# A nanobody against peptide methionine sulfoxide reductase 2

The surface covered by this nanobody was a patchwork of loops, strands and a helical stretch, where arginines lay among aromatic and other nonpolar side chains. It belonged to peptide methionine sulfoxide reductase 2, from the yeast family Saccharomycetaceae.

Target sequence: MNKWSRLYVITVRRTFPGRRNIVLTQYWNKSKKMSDESNDVKWNDALTPLQLMVLRDKATERPNTGAYLHTNESGVYHCANCDRPLYSSKAKFDARCGWPAFYEEVSPGAITYHRDNSLMPARVEICCARCGGHLGHVFEGEGWKQLLNLPKDTRHCVNSASLNLKKD

Starting nanobody: QVQLVESGGGLVQVGGSLRLSCVVSGSDFGDYSVGWYRQAPGKRREMVADITHTGSTLYAGSVKGRFTISRDNAKKTSYLQMNNVKPEDTGVYYCRLEGMVPYWGQGTQVTVSS

Structure prediction before any mutation:
Amino acid sequence: MNKWSRLYVITVRRTFPGRRNIVLTQYWNKSKKMSDESNDVKWNDALTPLQLMVLRDKATERPNTGAYLHTNESGVYHCANCDRPLYSSKAKFDARCGWPAFYEEVSPGAITYHRDNSLMPARVEICCARCGGHLGHVFEGEGWKQLLNLPKDTRHCVNSASLNLKKD
Amino acid sequence: QVQLVESGGGLVQVGGSLRLSCVVSGSDFGDYSVGWYRQAPGKRREMVADITHTGSTLYAGSVKGRFTISRDNAKKTSYLQMNNVKPEDTGVYYCRLEGMVPYWGQGTQVTVSS
Repeated sequence: MNKWSRLYVITVRRTFPGRRNIVLTQYWNKSKKMSDESNDVKWNDALTPLQLMVLRDKATERPNTGAYLHTNESGVYHCANCDRPLYSSKAKFDARCGWPAFYEEVSPGAITYHRDNSLMPARVEICCARCGGHLGHVFEGEGWKQLLNLPKDTRHCVNSASLNLKKD
Repeated sequence: QVQLVESGGGLVQVGGSLRLSCVVSGSDFGDYSVGWYRQAPGKRREMVADITHTGSTLYAGSVKGRFTISRDNAKKTSYLQMNNVKPEDTGVYYCRLEGMVPYWGQGTQVTVSS
């Protein structure tokens, strides 16, 4: 059973609350991705090869190797490319999946969501809303909320290489 | 290429025991956590138990003390020992390899009869 259509990412210019629609064309009133292909993004020259492979080339870190998998430090995780705040440490939980997991973004609009039909089953990719850098994938309804007593049943499964922790 | 095959399901009397197995092929099994999930008729799939690559376990409250998850990395197999089963344990049991992109088995039916 394919339930991924409910998790698809709607890309629209008017996904931001309070913004008026662009009145230029009926076509443009349609959904638009918040990010383009990675090659259109100016990538920070200070990124390591691993960070670039993840952020630009959409690679996934090996499980259980990421710098932030086991950290308990308080703070805010920022995009390693553009320094946008993405996740609070308060939303971090142990999903036992080998990568850092968060049940929500730090603020509305921090993350863009993109359905990826190239995999079976289809996936919802998550990206930094400012620069389009690849973060990982998001999953809904897995039962983590009930099992771990979380506020939401959402798992943002995020590569450590996409993040830079700004400690409190 | 990654495949998970559950087995050991069937009919079991209330208060009885059953052991489920999940054999994994096509992966580095020892690098991943394994989860067991179940879906009763008309209900959502729920996590039952999880075991990390290092052997740390986690259980749903509804099965804690009755079910035991284990793994044998040499056989690329996870086990779910179900003891003192109840009618509410009836459902299709699935194993899942816990990755960035998780892999599911096809499921095995467990039916608890009075």

All structures and binding changes came from computer prediction, with nothing measured at the bench. At each step a script made one or more mutations in the template, meaning the best design so far. Residues are numbered sequentially along each chain, without an antibody scheme, and the nanobody's binding loops are called CDR1, CDR2 and CDR3.

## CDR2 and CDR3 beside the target's arginines

Step 1 combined L58D in CDR2 with V101D in CDR3, and the predicted effect was strongly negative. In the starting design, L58 lay against target R96 and V101 against target R123. Aspartate might seem a natural partner for arginine, but the variant could not be placed reliably on the target. Arginine also offers a hydrocarbon stem and a flat face for packing, which the original nonpolar residues may have used better.

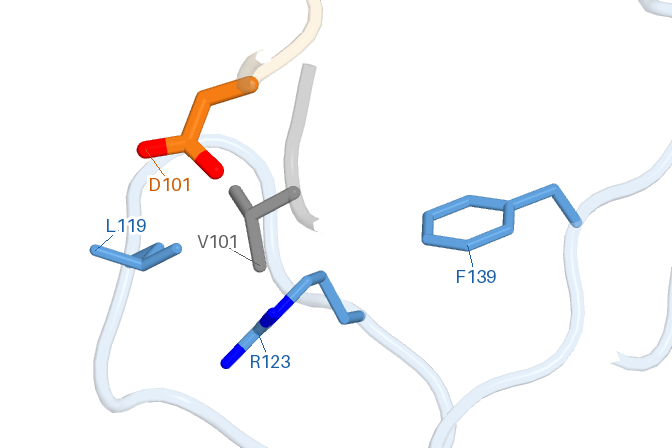
V101D is shown with target L119, R123 and F139, with the old side chain in gray, the new one in orange and the target's residues in blue. In every panel, a dashed line is a polar contact in that particular model; the text goes by what most predictions agree on, which may be fewer bonds.

Step 2 made L58D alone, also with a strongly negative predicted effect. No dependable binding arrangement emerged, so this mutation was enough to disrupt the modelled complex. Leucine's larger, nonpolar surface probably suited the spot beside target R96 better than a short, charged group that is costly to remove from water.

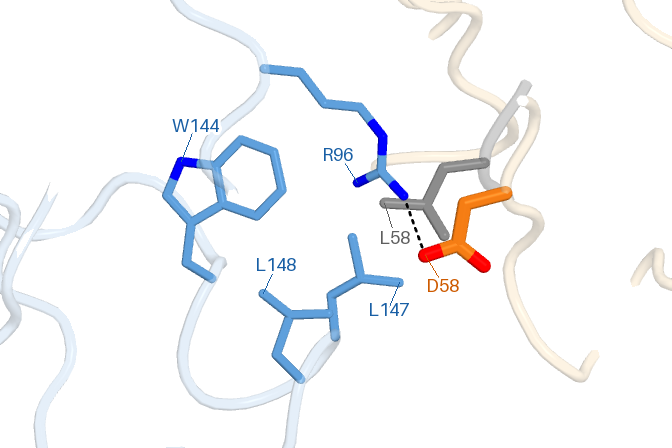
L58D is shown with target R96, W144, L147 and L148.

## CDR1 and the target loop around P63

The predicted effect of step 3, D31Q and Y32I in CDR1, was negative. Q31 preserved the hydrogen bond to target N64, which came from the binder's backbone and needed no particular side chain. Y32 had rested on target P63, whereas I32 found no lasting partner. Aromatic rings often pack well on proline, so losing the ring was a plausible cause, although the mutations were not separated.

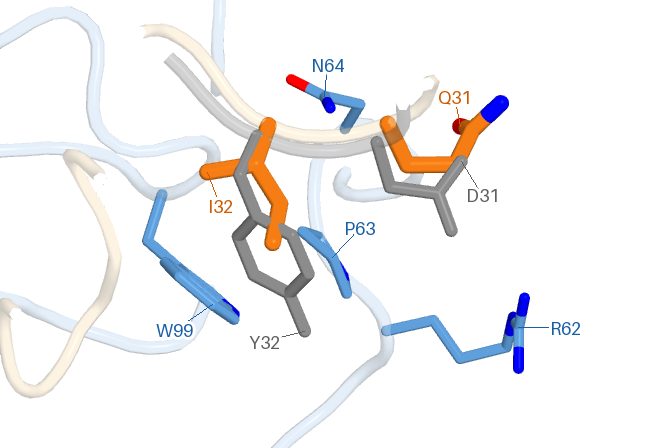
D31Q and Y32I appear beside target R62, P63, N64 and W99.

Step 4 brought together D31R in CDR1 and I51L and S56T in CDR2, for a large negative predicted effect. The backbones of D31 and S56 had bonded to target N64 and R96 respectively, while I51 only grazed that arginine. The new complex was too uncertain to interpret. An arginine near target R62 could have been repelled, but the CDR2 changes might equally have mattered.

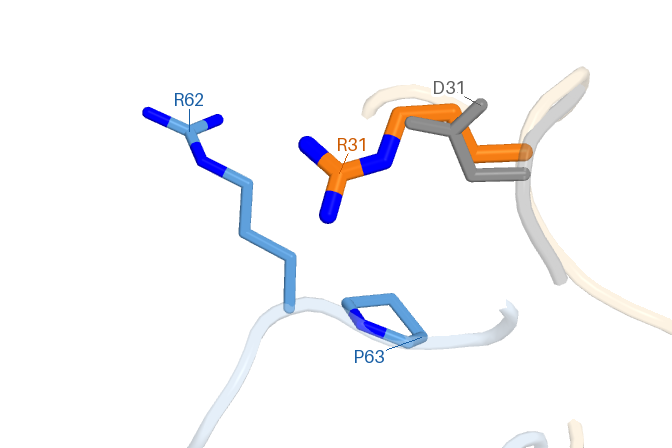
D31R is drawn with target R62 and P63.

## CDR3 and the patch around target F139

Step 5 introduced V101P in CDR3, and the predicted effect was positive. Where valine had packed against target R123, proline also reached target L119 and F139. Its neighbours gained contacts too: the backbones of binder G99 and M100 formed hydrogen bonds to target R155 and R123 respectively, and M100 touched target G136. Proline is nonpolar and restricts the backbone, so it may have both covered this patch and steadied the loop. The V101P design became the template.

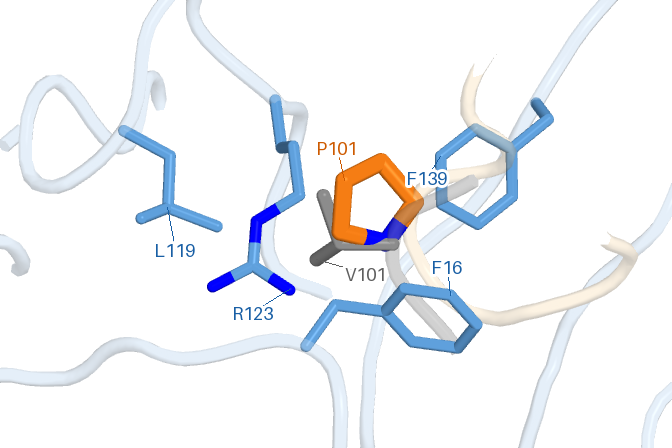
V101P is shown among target F16, L119, R123 and F139.

For step 6, D50W in CDR2 with M100K and P101D in CDR3, the predicted effect was strongly negative. D50 had formed a salt bridge with target R96. M100 had nestled among target W99, G136, H137, F139 and C157, next to the patch covered by P101. The variant had no trustworthy placement. It removed a charge pair and put charges at two nonpolar packing positions, and any of these changes could have been costly.

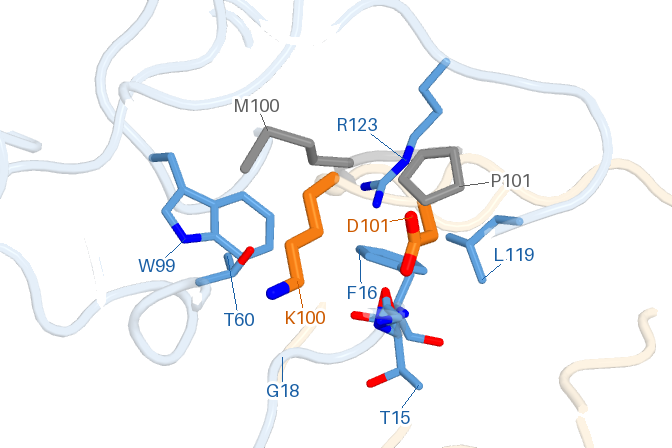
M100K and P101D, with the variant laid onto the earlier design's pose, are shown near target residues including T60, W99, L119 and R123.

## The CDR1 edge of the interface

Step 7 tested D28N and D31E in CDR1 with L97Y in CDR3, giving a negative predicted effect. Binder positions 28 and 97 had no persistent contact with the target before or after. E31 retained the salt bridge to target R62 and the backbone bond to N64 that D31 made in the template, and it added packing on target P63. The contacts did not explain the decline.

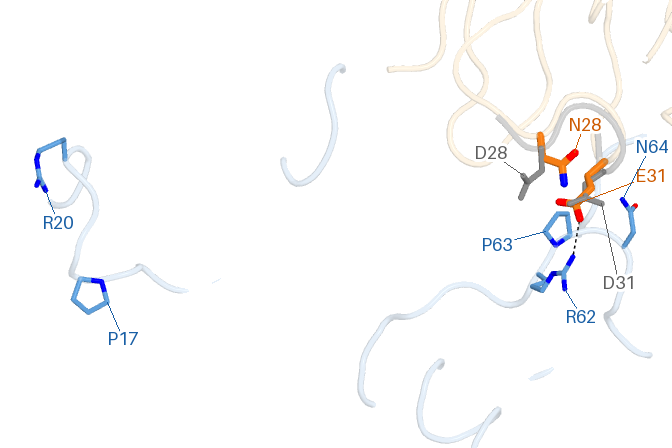
D31E and D28N appear with target P17, R20, R62, P63 and N64.

In step 8, D28W and Y32L in CDR1 accompanied H53Q in CDR2, and the predicted effect was negative. W28 newly reached target P63, and L32 held on to that proline while also touching target W99. Q53 replaced histidine's packing on target N64 with a hydrogen bond. No clear culprit stood out, a reminder that additional contacts need not improve a predicted interface.

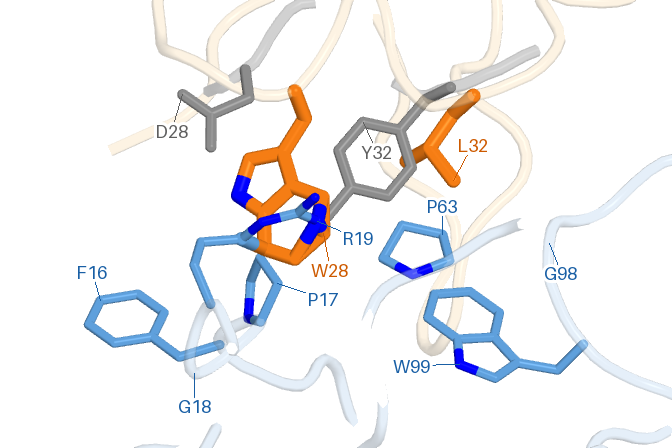
Y32L and D28W are drawn with target residues including F16, P63 and W99.

## Around target R96 and across to F139

Step 9 paired D50W with L58D in CDR2; the predicted effect was strongly negative. W50 still leaned on target R96 but could not keep the salt bridge. D58 packed against that arginine and formed a salt bridge of its own, while binder S56 lost its backbone bond to it. The relocated charge did not rescue the design, which suggested that the positions of the acidic and nonpolar groups around the arginine mattered.

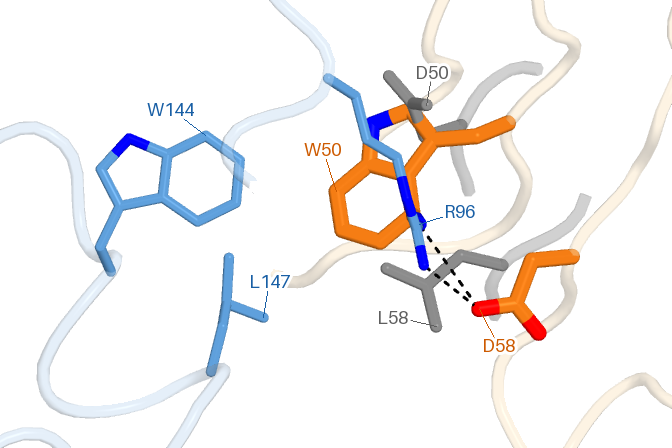
D50W and L58D are shown with target R96, W144 and L147.

Step 10, with D28Y and Y32W in CDR1 and P101A in CDR3, had a large negative predicted effect. Y28 found no steady partner, and W32 lay on target W99 instead of P63. A101 kept target F139 but no longer reached L119 or R123. As the nanobody shifted, M100 lost its packing on target W99 and its backbone bond to R123, and binder P102 left target F139. Alanine may have been too small to support CDR3, though the CDR1 mutations could also have driven the movement.

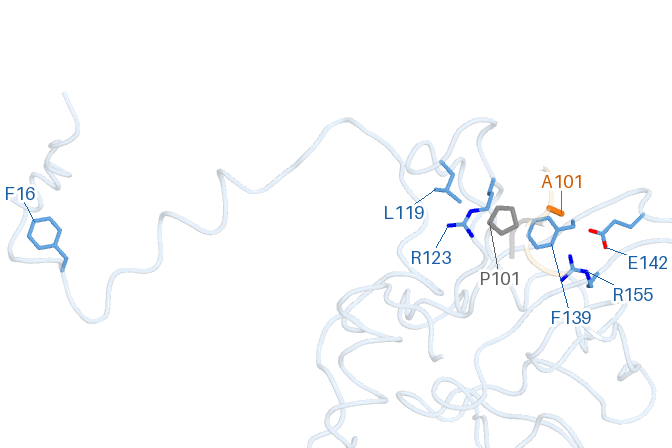
P101A appears with target F16, L119, R123, F139, E142 and R155.

The predicted effect of I51G, T52V and T57I, all in CDR2, was strongly negative in step 11. T52 had packed against target R96, which I51 and T57 only brushed. The variant could not be positioned with confidence, leaving its contacts unknown. Glycine removes a side chain and frees the backbone, and both threonines lost their hydroxyl groups, so the loop may have lost the shape it presented to the arginine.

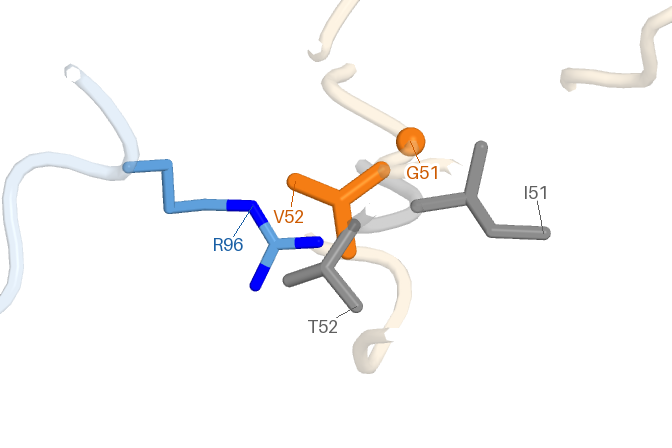
T52V and I51G are drawn beside target R96.

## Between target N64 and R96

Step 12 made S33N in CDR1 and H53N in CDR2, with a positive predicted effect. N33 kept serine's hydrogen bond to the backbone of target R96, gave up packing on that residue and added a hydrogen bond to target N64. N53 packed on N64 as histidine had, and bonded to it as well. Asparagine's amide can both donate and accept hydrogen bonds, which probably suited the matching amide on the target.

The nanobody moved somewhat, losing the packing of framework M47 on target W144 and the backbone bond from binder G99 to target R155. Neither mutation could be credited alone, and both joined V101P in the template.

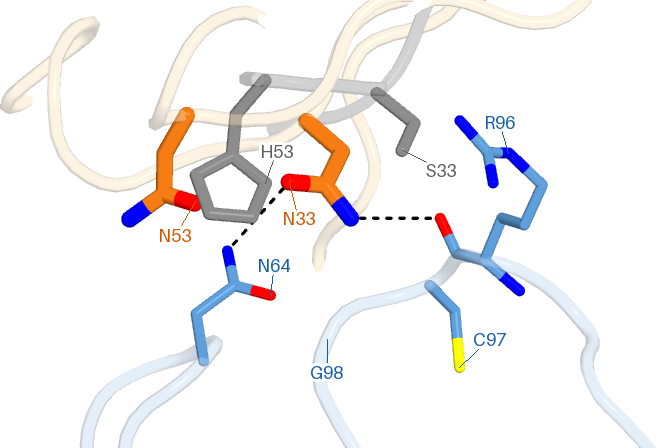
S33N and H53N are shown with target N64, R96, C97 and G98.

## CDR3 between target W99 and W144

Step 13 combined D50W in CDR2 with P102M in CDR3, and the predicted effect was strongly negative. Tryptophan again touched target R96 without replacing the salt bridge. M102 reached target C97 and W144 in place of proline's contact with F139. The binder shifted, and its own R96 lost a salt bridge to target E142 while also moving away from the like charge of target R155. The lost charge pairs offered a plausible explanation, but methionine's own contribution remained unclear.

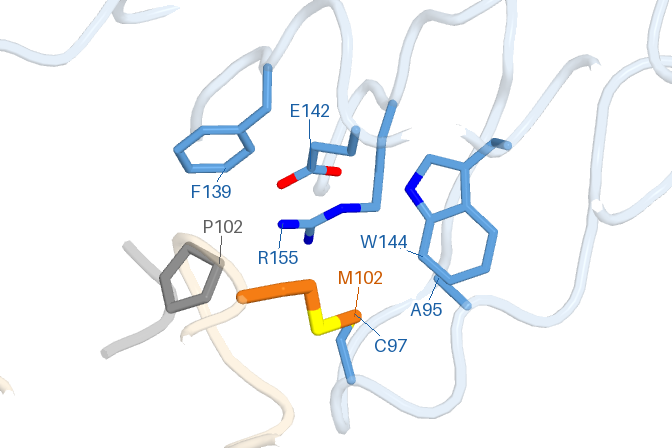
P102M appears among target A95, C97, F139, E142, W144 and R155.

For step 14, D28E in CDR1 with P101I and P102F in CDR3, the predicted effect was positive. The nanobody adopted a different orientation. I101 kept contact with target F139 and exchanged R123 for P121, while F102 left F139 to lie against target A95, C97, W144 and R155. E28, like the aspartate before it, had no stable contact.

The CDR3 pair was therefore the likelier source of the gain, though no mutation was isolated. Isoleucine kept position 101 nonpolar, and a phenyl ring can pack well against both tryptophan and the flat, charged end of arginine. All three mutations were carried into the template.

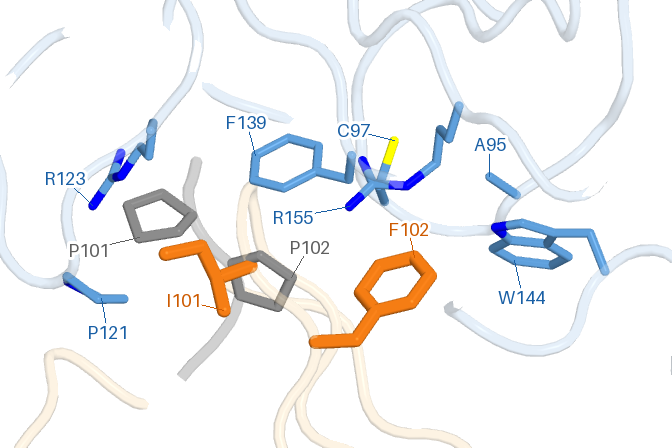
P102F and P101I are drawn with target A95, C97, P121, R123, F139, W144 and R155.

Step 15 introduced L58D in CDR2 with M100K and F102M in CDR3, producing a large negative predicted effect. In the template, L58 lay on target R96, M100 sat among target T60, W99, R123, H137 and F139, and F102 occupied the site beside target W144. No credible complex was obtained for the variant. L58D had already been damaging alone, so any further cost of charging position 100 or removing the ring at 102 could not be judged.

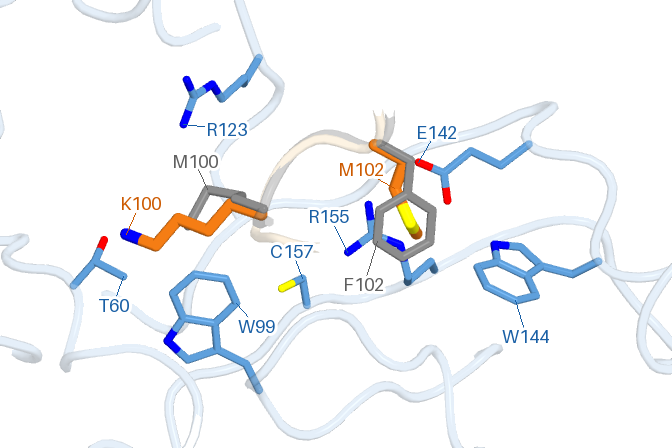
F102M and M100K, with the variant laid onto the earlier design's pose, appear with target residues including T60, W99, W144 and R155.

In step 16, the single CDR3 mutation I101D had a strongly negative predicted effect. Isoleucine's packing on target P121 and F139 disappeared, aspartate gained no consistent contact, and the nanobody sat differently. This isolated change suggested that position 101 needed a nonpolar surface to cover those rings, even with target R123 nearby.

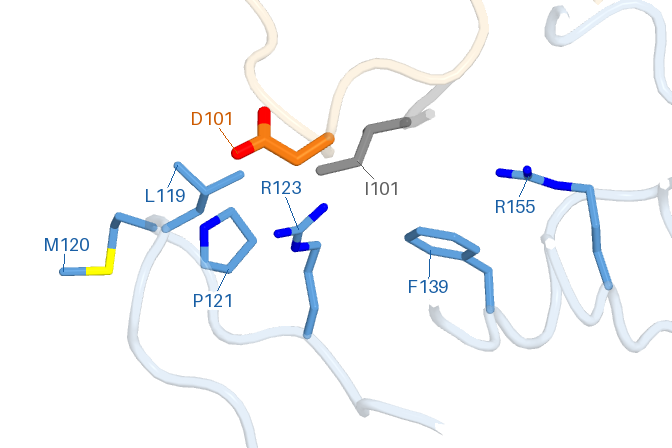
I101D is shown with target L119, M120, P121, R123, F139 and R155.

Step 17 paired E98P with I101D in CDR3, and its predicted effect was also strongly negative. In a changed orientation, P98 touched target C97, whereas E98 had packed on target R96. D101 left target P121 and F139 for I10 and L119, and formed a salt bridge with R123. As in step 9, a new charge pair apparently could not make up for the arrangement it replaced.

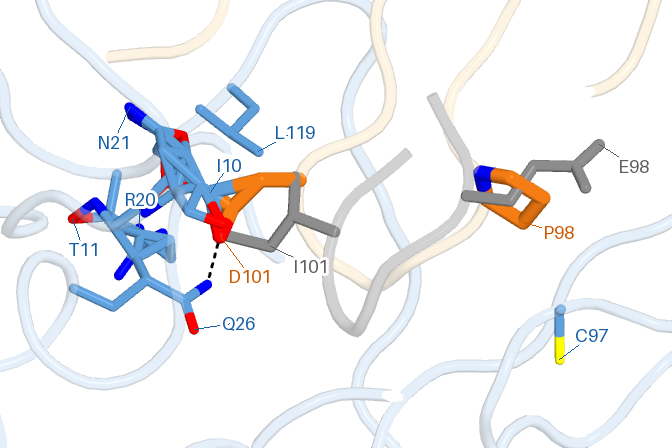
I101D and E98P, with the old binder laid onto the new pose, are drawn with target residues including I10, C97 and L119.

## The interface as a whole

The best design came from step 14 and carried D28E, S33N, H53N, V101I and P102F relative to the start. Their combined predicted effect was strongly positive, and the interface was modelled with confidence.

Final nanobody: QVQLVESGGGLVQVGGSLRLSCVVSGSEFGDYNVGWYRQAPGKRREMVADITNTGSTLYAGSVKGRFTISRDNAKKTSYLQMNNVKPEDTGVYYCRLEGMIFYWGQGTQVTVSS

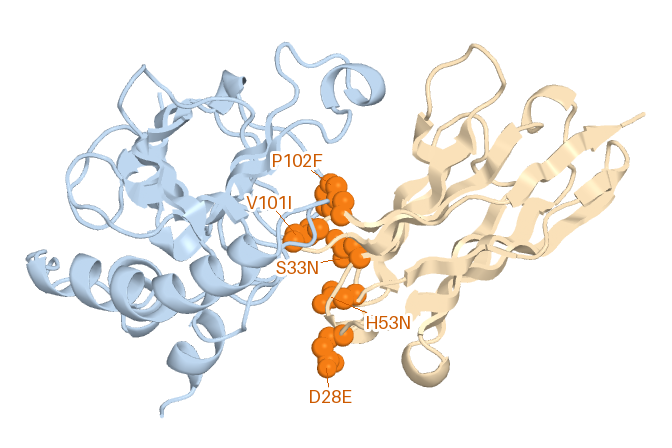
The whole final complex is shown with the target in pale blue, the binder in pale orange and the side chains that differ from the start as orange spheres.

The predictions favored a nonpolar stretch in CDR3: methionine at 100 against target W99 and H137, proline or isoleucine at 101 against target F139, and, alongside that isoleucine, phenylalanine at 102 against target W144 and R155. Around target R96, they favored keeping acidic D50 and nonpolar L58, with binder E98 adding packing. Beside target N64, they preferred the pair of small amides at 33 and 53. The framework also took part, with Y37, R44 and R45 meeting the target's helical stretch at Q146 and L147.

The clearest changes to avoid were aspartates at 58 and 101, each strongly unfavorable by itself in the predictions. Designs carrying D50W, M100K or a replacement for Y32 also fared worse, although always with other mutations present. On this arginine-rich surface, the predictions favored keeping the salt bridge from D50 and preserving nonpolar packing over trading that packing for more charge.